Editing a minibinder against an archaeal NEW3 domain protein

The target is an alpha-galactosidase NEW3 domain-containing protein from Archaea.

Target sequence: MKLLDIFGKKDVGEELTKKIPYGMKLSFHPYRLNANKMESVMLIIELKNLKEEVLLTSVVVQLPKNLGFDQTALSNAREIRLGELRPGEEKVVKVEVWGNPRTDAGEYPVDVTAICHYRNYGYMLNAEKKNVVLRAV

Starting binder sequence: MSRRELKERLLRLALRGFRAANEEEARKEPRSPVERLKGFLAIKARYQALIKLIEEIPEEEEEQ

A model of the two together, with the target as the first chain:
């Protein structure tokens, strides 16, 4: 690999100083979870490509203790591959988030990280995390 | 070499280092998405800190 190819068309270092290329809005529907019940809410992720280039995009959702993506709650993190987002394209992703009998009333921070890639999903160019709080009542 | 030229060379070296570290991280054995993200974010944070320090180098020499 020549030096120019390292710094050429995709200078990943310059991305360190730039704004994240996505507009991301997070919400829950319904907006509250019933405490101490095996019930779910829908996490709604609205993600828009703010750049004038196509971006290969994925999202990682990370759940706190006592929440799961299904009734088993065996996993507390999930990768969702969205493919290429065209300039200005918006995608809406819906993810079930489950409580259980140990999900006491309180606040549950959920982390959602938008990631742009190069080459394939194994190569990350930039990422930005947003936090949204799910309330259990 | 001027302080400006030095800073520019240091920034290019840092960016080259970031790319090399990122490529090495991407080639590691398959890991969970969270582990891959954690590795990337650690590399990003390290190089953001380095770039910030380089940018703080004054372009005019201190006399002290």
């Amino acid at each position: 690999m020549k030096l120019l190819d390292i710094f050429g068309k995709k200078d990943v270092g310059e991305e360190l100083t730039k704004k994240i290329p996505y507009g991301m809005k997070l919400s829950f529907h319904p907006y509250r979870l019933n405490a101490n019940k095996m019930e779910s809410v829908m996490l709604i992720i609205e993600l828009k490509n703010l750049k004038e280039e196509v971006l290969l995009t994925s999202v990682v959702v990370q759940l706190p203790k006592n929440l799961g993506f299904d009734q088993t709650a065996l996993s507390n993190a999930r990768e969702i591959r969205l493919g290429e987002l065209r300039p200005g394209e918006e995608k809406v992703v819906k993810v079930e988030v489950w409580g259980n009998p140990r999900t006491d009333a309180g606040e549950y921070p959920v982390d959602v990280t938008a990631i742009c890639h190069y080459r394939n999903y194994g190569y990350m160019l930039n990422a930005e995390k947003k936090n949204v709080v799910l309330r259990a009542v | 070499m001027s302080r400006r030229e030095l800073k520019e060379r240091l920034l290019r070296l840092a960016l080259r280092g970031f790319r090399a570290a990122n490529e090495e991280e991407a080639r590691k054995e398959p890991r969970s998405p969270v582990e891959r993200l954690k590795g990337f974010l650690a590399i990003k944070a390290r190089y953001q800190a380095l770039i910030k320090l380089i940018e703080e180098i004054p372009e005019e020499e201190e006399e002290q």

Every structure and outcome here reflects a prediction model's view of the interface, and none is a laboratory measurement.

If F18I+I51V is introduced into the binder in the first trial, predicted binding stays about the same. Phe18, on the binder's first helix, rests against the target's Val12 and Leu16, while isoleucine reaches only Leu16. On the second helix, shortening Ile51 to valine keeps target Thr17 but gives up Leu16. Both positions stay hydrophobic, which may be why the trimming costs so little. The starting design remains the parent sequence.

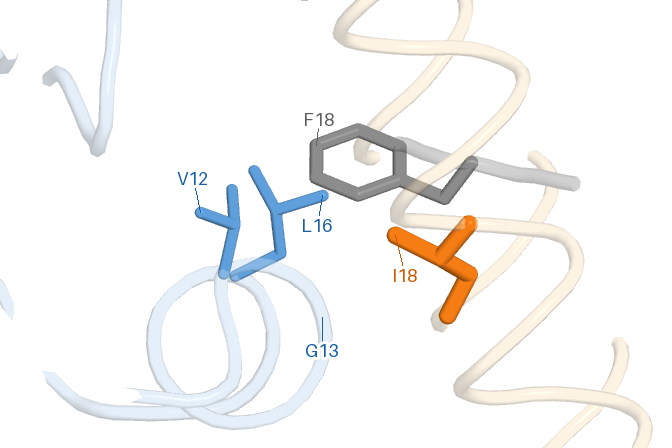
F18I near target Val12, Gly13 and Leu16, with the old side chain in gray, the new one in orange and target residues in blue. Throughout, dashed lines are the polar contacts of just the one model drawn; the description keeps to bonds found in a majority of the models.

If we introduce R27S+L41E, we can expect steady binding. Binder Arg27 only grazes target Tyr123, and serine makes no lasting contact. Binder Leu41 brushes target Ala127, and glutamate brushes Lys129 instead without forming a salt bridge. Both positions seem too peripheral for these edits to matter, and neither edit is kept.

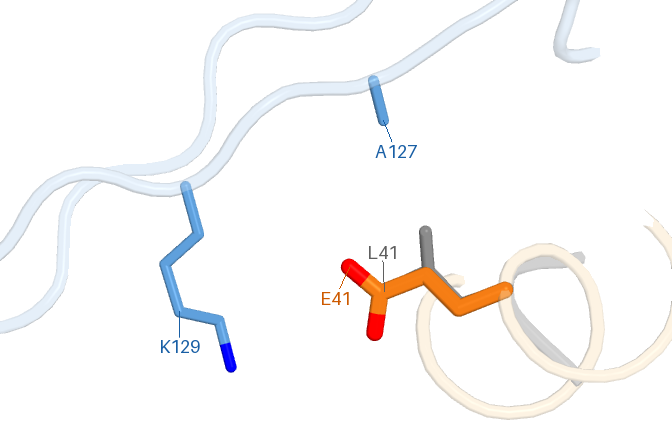
L41E beside target Ala127 and Lys129.

Versus the parent sequence, the L37M+K44E variant is predicted to be the weaker binder. Methionine covers the same patch as binder Leu37, formed by the target's strand residues Val60, Thr113 and Ile115. The visible change is at binder position 44, where lysine lies against target Leu16 and hydrogen-bonds to Asn126 and the Ala127 backbone. Glutamate hardly engages there, and binder Gln48 also loses its bond to the Leu16 backbone. The acid is the likelier culprit, and the parent sequence stands.

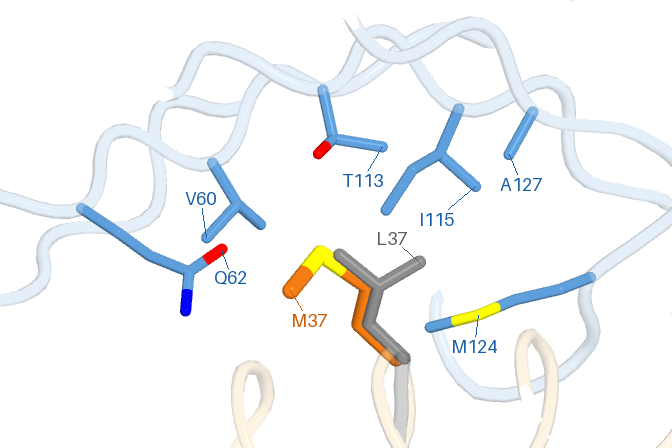
L37M among target Val60, Thr113, Ile115 and their neighbors.

If E23L+P33D goes into the binder, binding is predicted to weaken sharply, and the model cannot place the binder reliably. In the parent sequence, Glu23 hydrogen-bonds to target Tyr118, lies against Tyr123 and forms a salt bridge with Arg119. Leucine can make neither polar interaction. Meanwhile, replacing binder Pro33 with aspartate would put an acid beside target Glu79. Either edit could do the damage, and both are dropped.

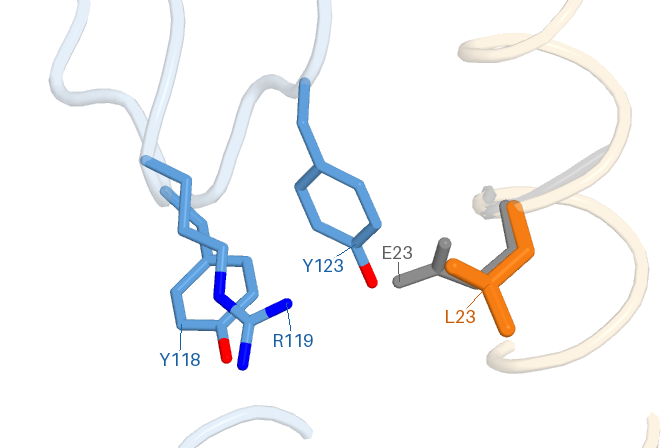
E23L with target Tyr118, Arg119 and Tyr123.

With F18Y+K44L, what we expect is tighter binding. Binder Tyr18 keeps phenylalanine's contact with target Leu16, trades Val12 for Phe7, and uses its hydroxyl to hydrogen-bond to the Leu125 backbone. Binder Leu44 gives up the lysine's hydrogen bonds and sits only lightly against target Leu16 and Leu125 through Ala127, so those bonds appear dispensable. The tyrosine's new bond is an attractive explanation, though removing a charge from the interface may help too. This variant becomes the parent sequence.

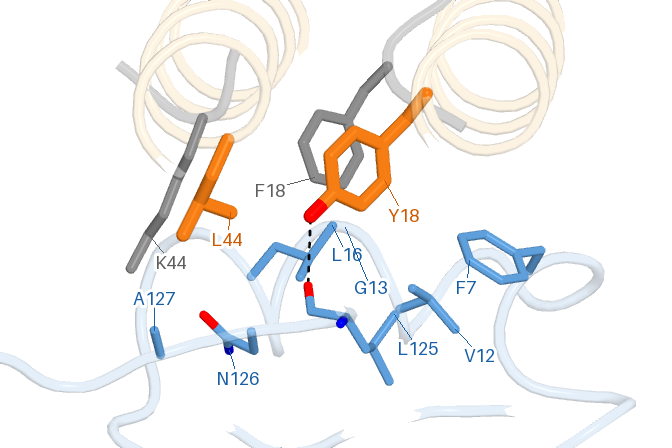
F18Y+K44L with target Phe7, Leu16, Leu125, Asn126 and Ala127.

Compared with this new parent sequence, L15Y+Q48H is predicted to give the stronger binder. Binder Leu15 touches only target Val12, whereas tyrosine lies along the target helix at Gly13, Glu14 and Thr17 and hydrogen-bonds to the Glu14 backbone. Binder His48 bonds to the backbone of target Thr17, where glutamine used Leu16.

The pose shifts as well. Binder Arg12 gains a salt bridge with target Glu14, binder Arg19 reaches target Leu125, and binder Tyr18 leaves target Phe7 and Leu16 for Thr17. The gain may come from this whole reseating against the helix, and both edits are carried forward.

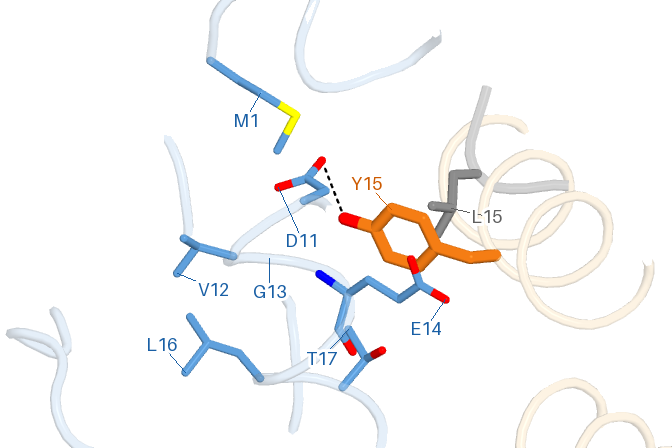
L15Y beside target Gly13, Glu14, Thr17 and nearby residues.

If L11S+P33I is introduced, binding is predicted to improve. Binder residue 11 skims target Glu14 and Lys18 whether it is leucine or serine. Ile33, on the second helix, keeps the proline's contact with target Glu79 and adds Val60, extending the hydrophobic cover that binder Leu37 provides. That is the visible gain, although exchanging a largely unused leucine for a polar residue could also contribute. Both edits join the parent sequence.

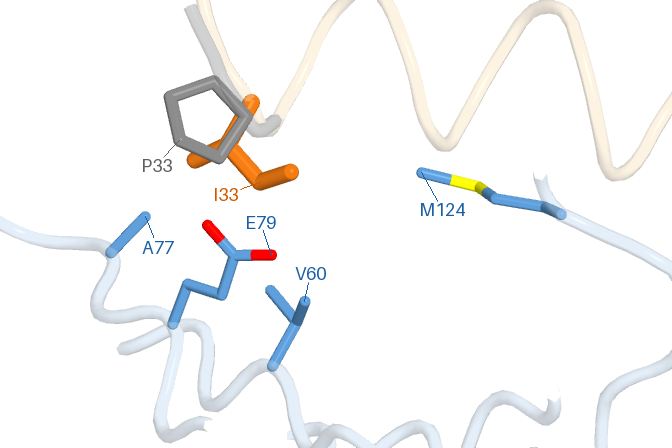
P33I with target Val60, Ala77, Glu79 and Met124.

If we introduce R16I+F40I, the prediction is much looser binding. Binder Ile16 removes the arginine's like-charge approach to target Lys10 and touches Ile6, which looks harmless. Binder Phe40, however, spans target Met124, Leu125 and Asn126, and isoleucine reaches only Met124. Binder Leu37 also loses target Ile115. A short, branched side chain may fit this part of the interface poorly, but the contacts do not fully explain so large a drop. The edits are discarded.

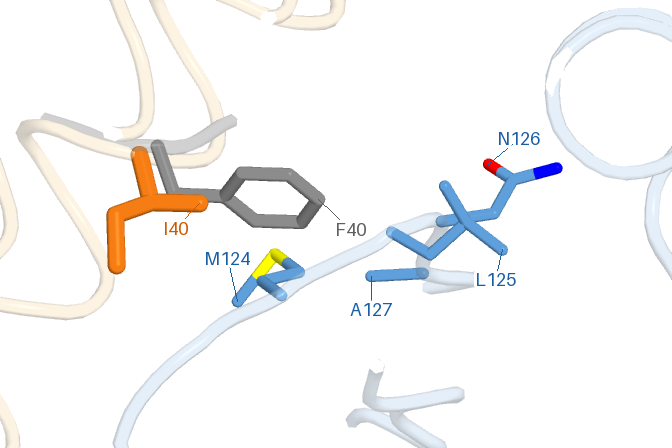
F40I against target Met124, Leu125, Asn126 and Ala127.

Against the parent sequence, the Y18P+A26P variant is predicted to be by far the weaker binder, and no trustworthy complex emerges. Proline cannot reproduce binder Tyr18's contact with target Thr17 or its bond to the Leu125 backbone, and the second proline replaces the alanine that sits against target Tyr123. Proline also lacks the amide hydrogen a helix needs, so two of them probably disrupt the binder's first helix. Neither is kept.

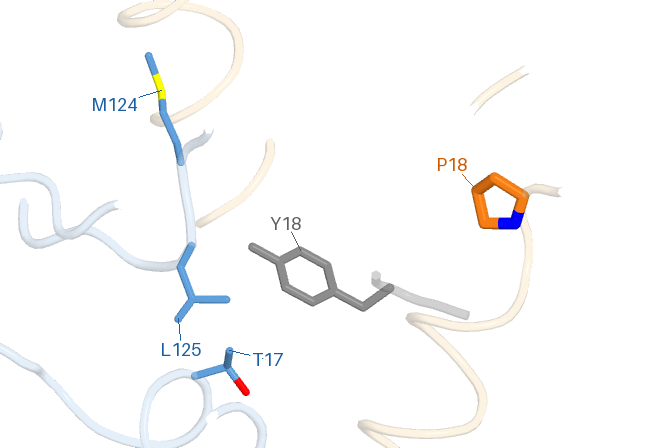
Y18P, laid onto the earlier design's pose, with target Thr17, Met124 and Leu125.

If R12M+Y15A is made in the binder, predicted binding weakens. In the parent sequence, Arg12 forms salt bridges with target Asp11 and Glu14, and Tyr15 lies along the same target helix. Neither methionine nor alanine holds a contact there. Farther away, binder Asn22 loses its bond to the backbone of target Met124, and binder Leu44 leaves Asn126. This suggests that the grip on the helix also steadies the rest of the interface. The parent sequence is unchanged.

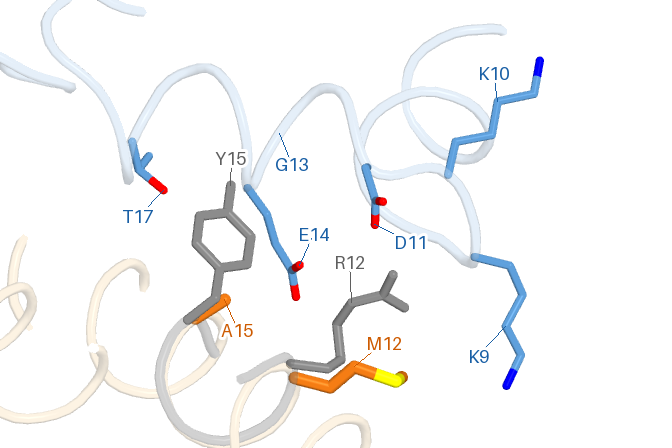
R12M+Y15A facing target Asp11, Gly13, Glu14 and Thr17.

On introducing E23Q+I33K, we expect binding to hold steady. Binder Gln23 loses the glutamate's salt bridge with target Arg119 and only brushes Tyr118. Binder Lys33 gives up target Val60 but forms a salt bridge with Glu79. A gain may be offsetting a loss, or both edits may be mild. Either way, the Arg119 bridge is not indispensable in this combination. The parent sequence stays.

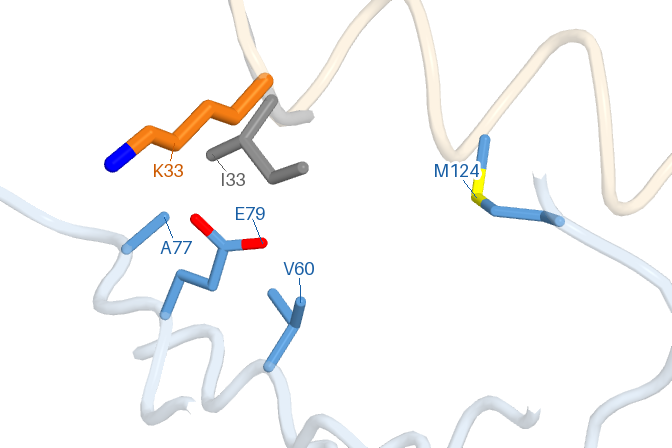
I33K with target Val60, Ala77, Glu79 and Met124.

Versus the parent sequence, V34T+F40M is predicted to bind equally well. Threonine, like binder Val34, stays on the fringe near target Gln62 and Ala77. Binder Met40 holds only target Met124, just as isoleucine did, so losing the ring's reach to Leu125 and Asn126 cannot alone explain that earlier drop. Here the neighbors adjust: binder Tyr18 bonds to the Met124 backbone, binder Asn22 settles against Met124, and binder Arg19 bonds to target Tyr118. A flexible hydrophobic side chain may permit this compensation. The edits are not retained.

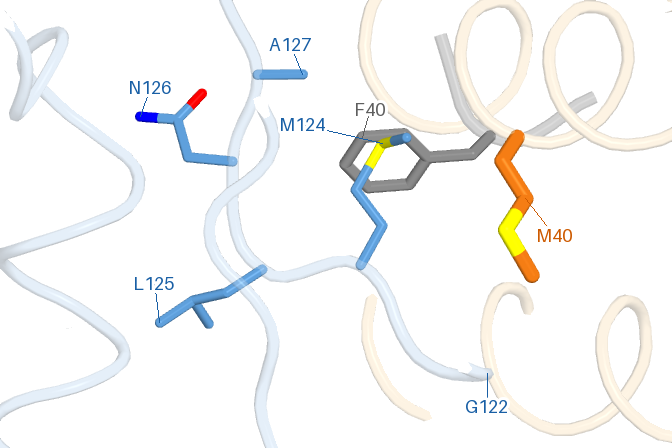
F40M near target Gly122, Met124, Leu125, Asn126 and Ala127.

If S11E+F40H enters the binder, binding is expected to weaken. Binder Glu11 forms a salt bridge with target Lys18 but also comes close to the like-charged Glu14. Binder His40 keeps only target Met124 among the phenylalanine's partners. Since methionine is tolerated with that same contact, histidine's polarity may be the problem, though the mixed charges around Glu11 could share the blame. Both edits are dropped.

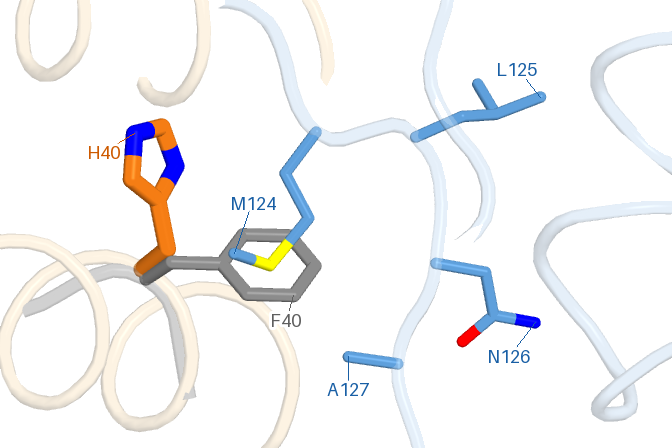
F40H with target Met124, Leu125, Asn126 and Ala127.

If we introduce L44E+H48E, the model points to looser binding. Binder Leu44 by now rests against target Asn126 and Ala127, and glutamate exchanges that packing for a hydrogen bond to the Ala127 backbone. Binder Glu48 loses the histidine's bond to the backbone of target Thr17 and finds no replacement. Glutamate at 44 has now appeared in two weakened variants, perhaps because one hydrogen bond does not repay partly burying an acid. We stay with the parent sequence.

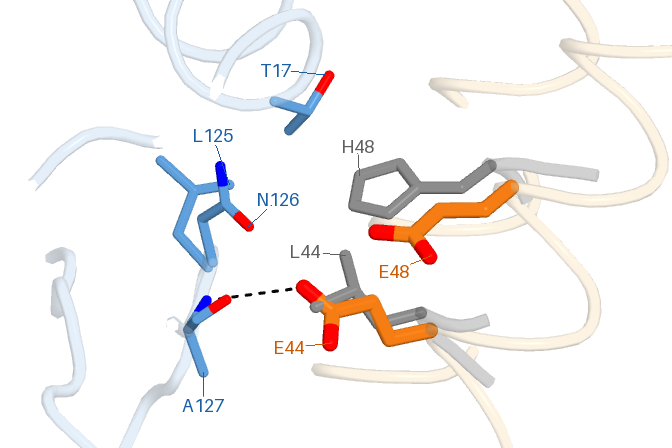
L44E+H48E with target Thr17, Leu125, Asn126 and Ala127.

Relative to the parent sequence, the E23M+R36E variant is predicted to be a much weaker binder, with no dependable placement on the target. Methionine cannot make binder Glu23's polar links to target Tyr118 and Arg119. Binder Arg36 only skirts the target loop at Tyr121, Gly122 and Met124, though glutamate reverses its charge. Leucine and methionine at 23 both accompany a collapse while glutamine does not, suggesting a need for polarity. Each collapse also involves a new acid on the second helix, however, so the inference is tentative. Neither edit is kept.

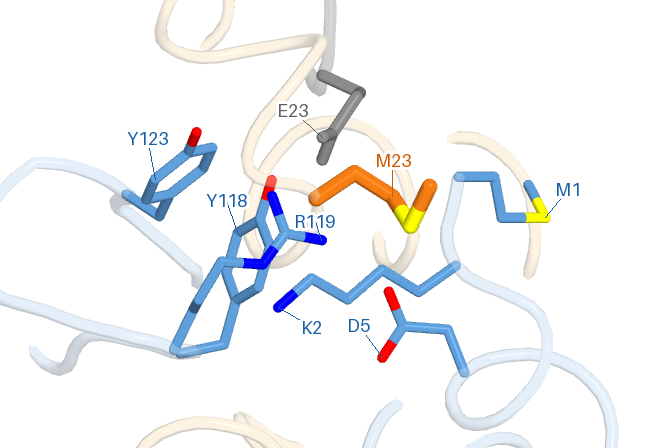
E23M, laid onto the earlier design's pose, near target Tyr118, Arg119 and Tyr123.

If R19E+L41Y is introduced, predicted binding falls. Binder Arg19 lies against target Leu125, whereas glutamate merely grazes Tyr118. Binder Tyr41 reaches target Thr113 and Lys129, more than leucine manages, but binder Asn22 loses its bond to the Met124 backbone and binder Leu44 slips off Asn126. The added bulk or the charge reversal may unsettle the binder's fit along that stretch of the target. The parent sequence is retained.

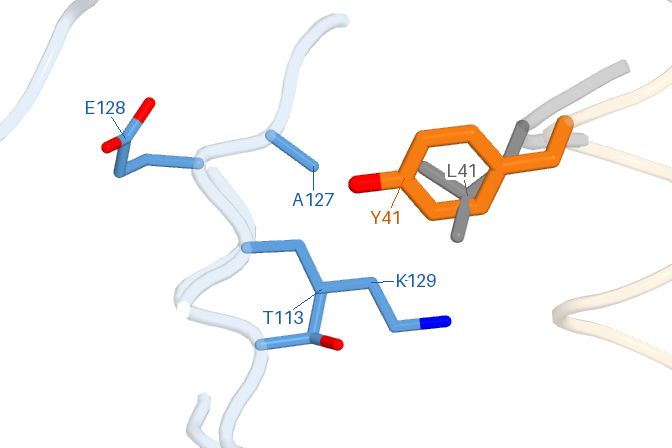
L41Y with target Thr113, Ala127, Glu128 and Lys129.

With Y18W+N22I, we expect far looser binding. In the parent sequence, Tyr18 bonds to the backbone of target Leu125, and Asn22 bonds to Tyr118 and the Met124 backbone. Tryptophan only brushes Met124, isoleucine holds no contact, and the binder adopts a different pose. Losing these neighboring hydrogen bonds together plausibly removes what keeps the first helix in register, and the larger ring may also fit badly. The variant is set aside.

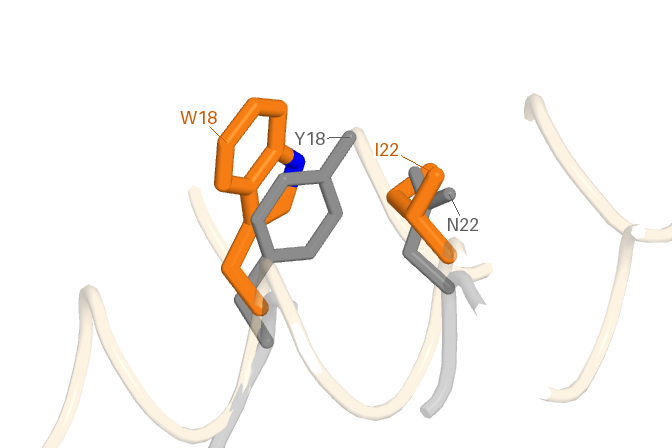
Y18W+N22I, with the old binder laid onto the new pose and no target residue close enough to draw.

Versus the parent sequence, the Y15E+R19V variant is probably the weaker binder, according to the model. Binder Glu15 keeps target Gly13 and the bond to the Glu14 backbone, but loses Thr17 and brings its charge close to Glu14. Binder Val19 touches target Leu3 where arginine touched Leu125. Taken with the alanine result, this suggests that position 15 benefits from a broad, uncharged ring, though neither edit there comes alone. The edits are not adopted.

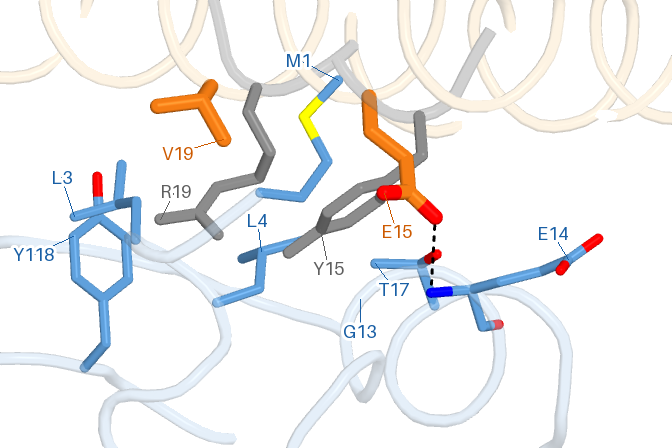
Y15E+R19V with target Leu3, Gly13, Glu14, Thr17 and Tyr118.

If R16D+R36N is introduced into the binder, binding is predicted to stay about the same. Binder Asp16 removes the like-charge approach to target Lys10 without making a stable contact, and binder Asn36 only skims target Met124. Both arginines appear replaceable. Binder Arg19 also loses target Leu125 here without a net penalty, so that contact is probably a minor one. The parent sequence stands.

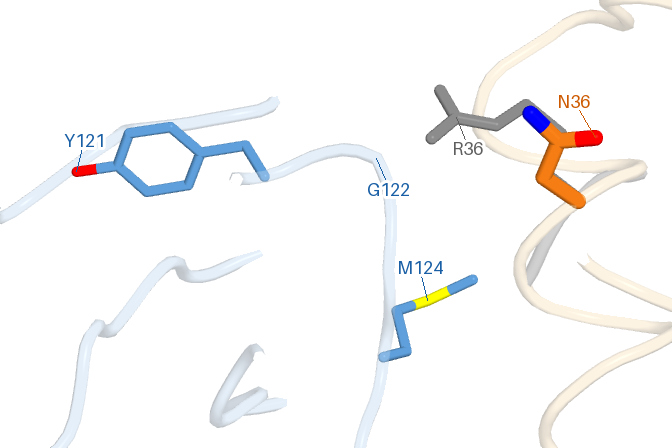
R36N beside target Tyr121, Gly122 and Met124.

The best design overall is therefore the one from the seventh trial, carrying L11S+L15Y+F18Y+P33I+K44L+Q48H. It is predicted to bind far better than the starting design, and its interface is modelled with confidence.

Final binder sequence: MSRRELKERLSRLAYRGYRAANEEEARKEPRSIVERLKGFLAILARYHALIKLIEEIPEEEEEQ

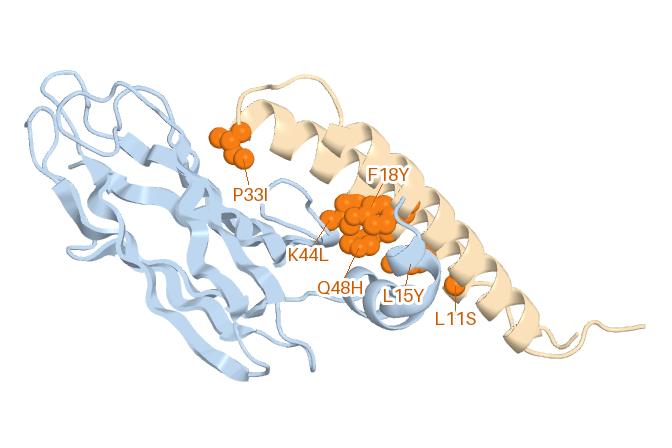
The final complex, with the target in pale blue, the binder in pale orange and side chains that differ from the start as orange spheres.

The predictions favor a binder that holds the target's helix from Asp11 to Thr17 together with the loop and strand from Tyr118 to Ala127. Against the helix, they favor binder Arg12 for the acidic Asp11 and Glu14, an aromatic Tyr15 lying over Gly13, and Tyr47 and His48 hydrogen-bonding to Thr17. Along the loop and strand, they favor well-placed polar groups: binder Tyr18 for the Leu125 backbone, Asn22 for Tyr118 and the Met124 backbone, and Glu23 for Tyr118 and Arg119, with glutamine tolerated there. Binder Ala26 sits against target Tyr123.

On the binder's second helix, the preference is mostly hydrophobic: Leu37 over target Val60, Thr113 and Ile115, phenylalanine or methionine at 40 against Met124, and Leu44 against Asn126 and Ala127. Position 33 accepts isoleucine reaching target Val60 or lysine pairing with Glu79. Binder positions 16, 27, 34 and 36 tolerate at least some polar replacements.

The predictions argue against prolines within the first helix, hydrophobic replacements at binder positions 22 and 23, isoleucine or histidine at 40, replacing Arg19 with glutamate or valine, and acids at 15, 33, 44 or 48. Because every trial pairs two edits, each of these preferences remains an inference from combined changes.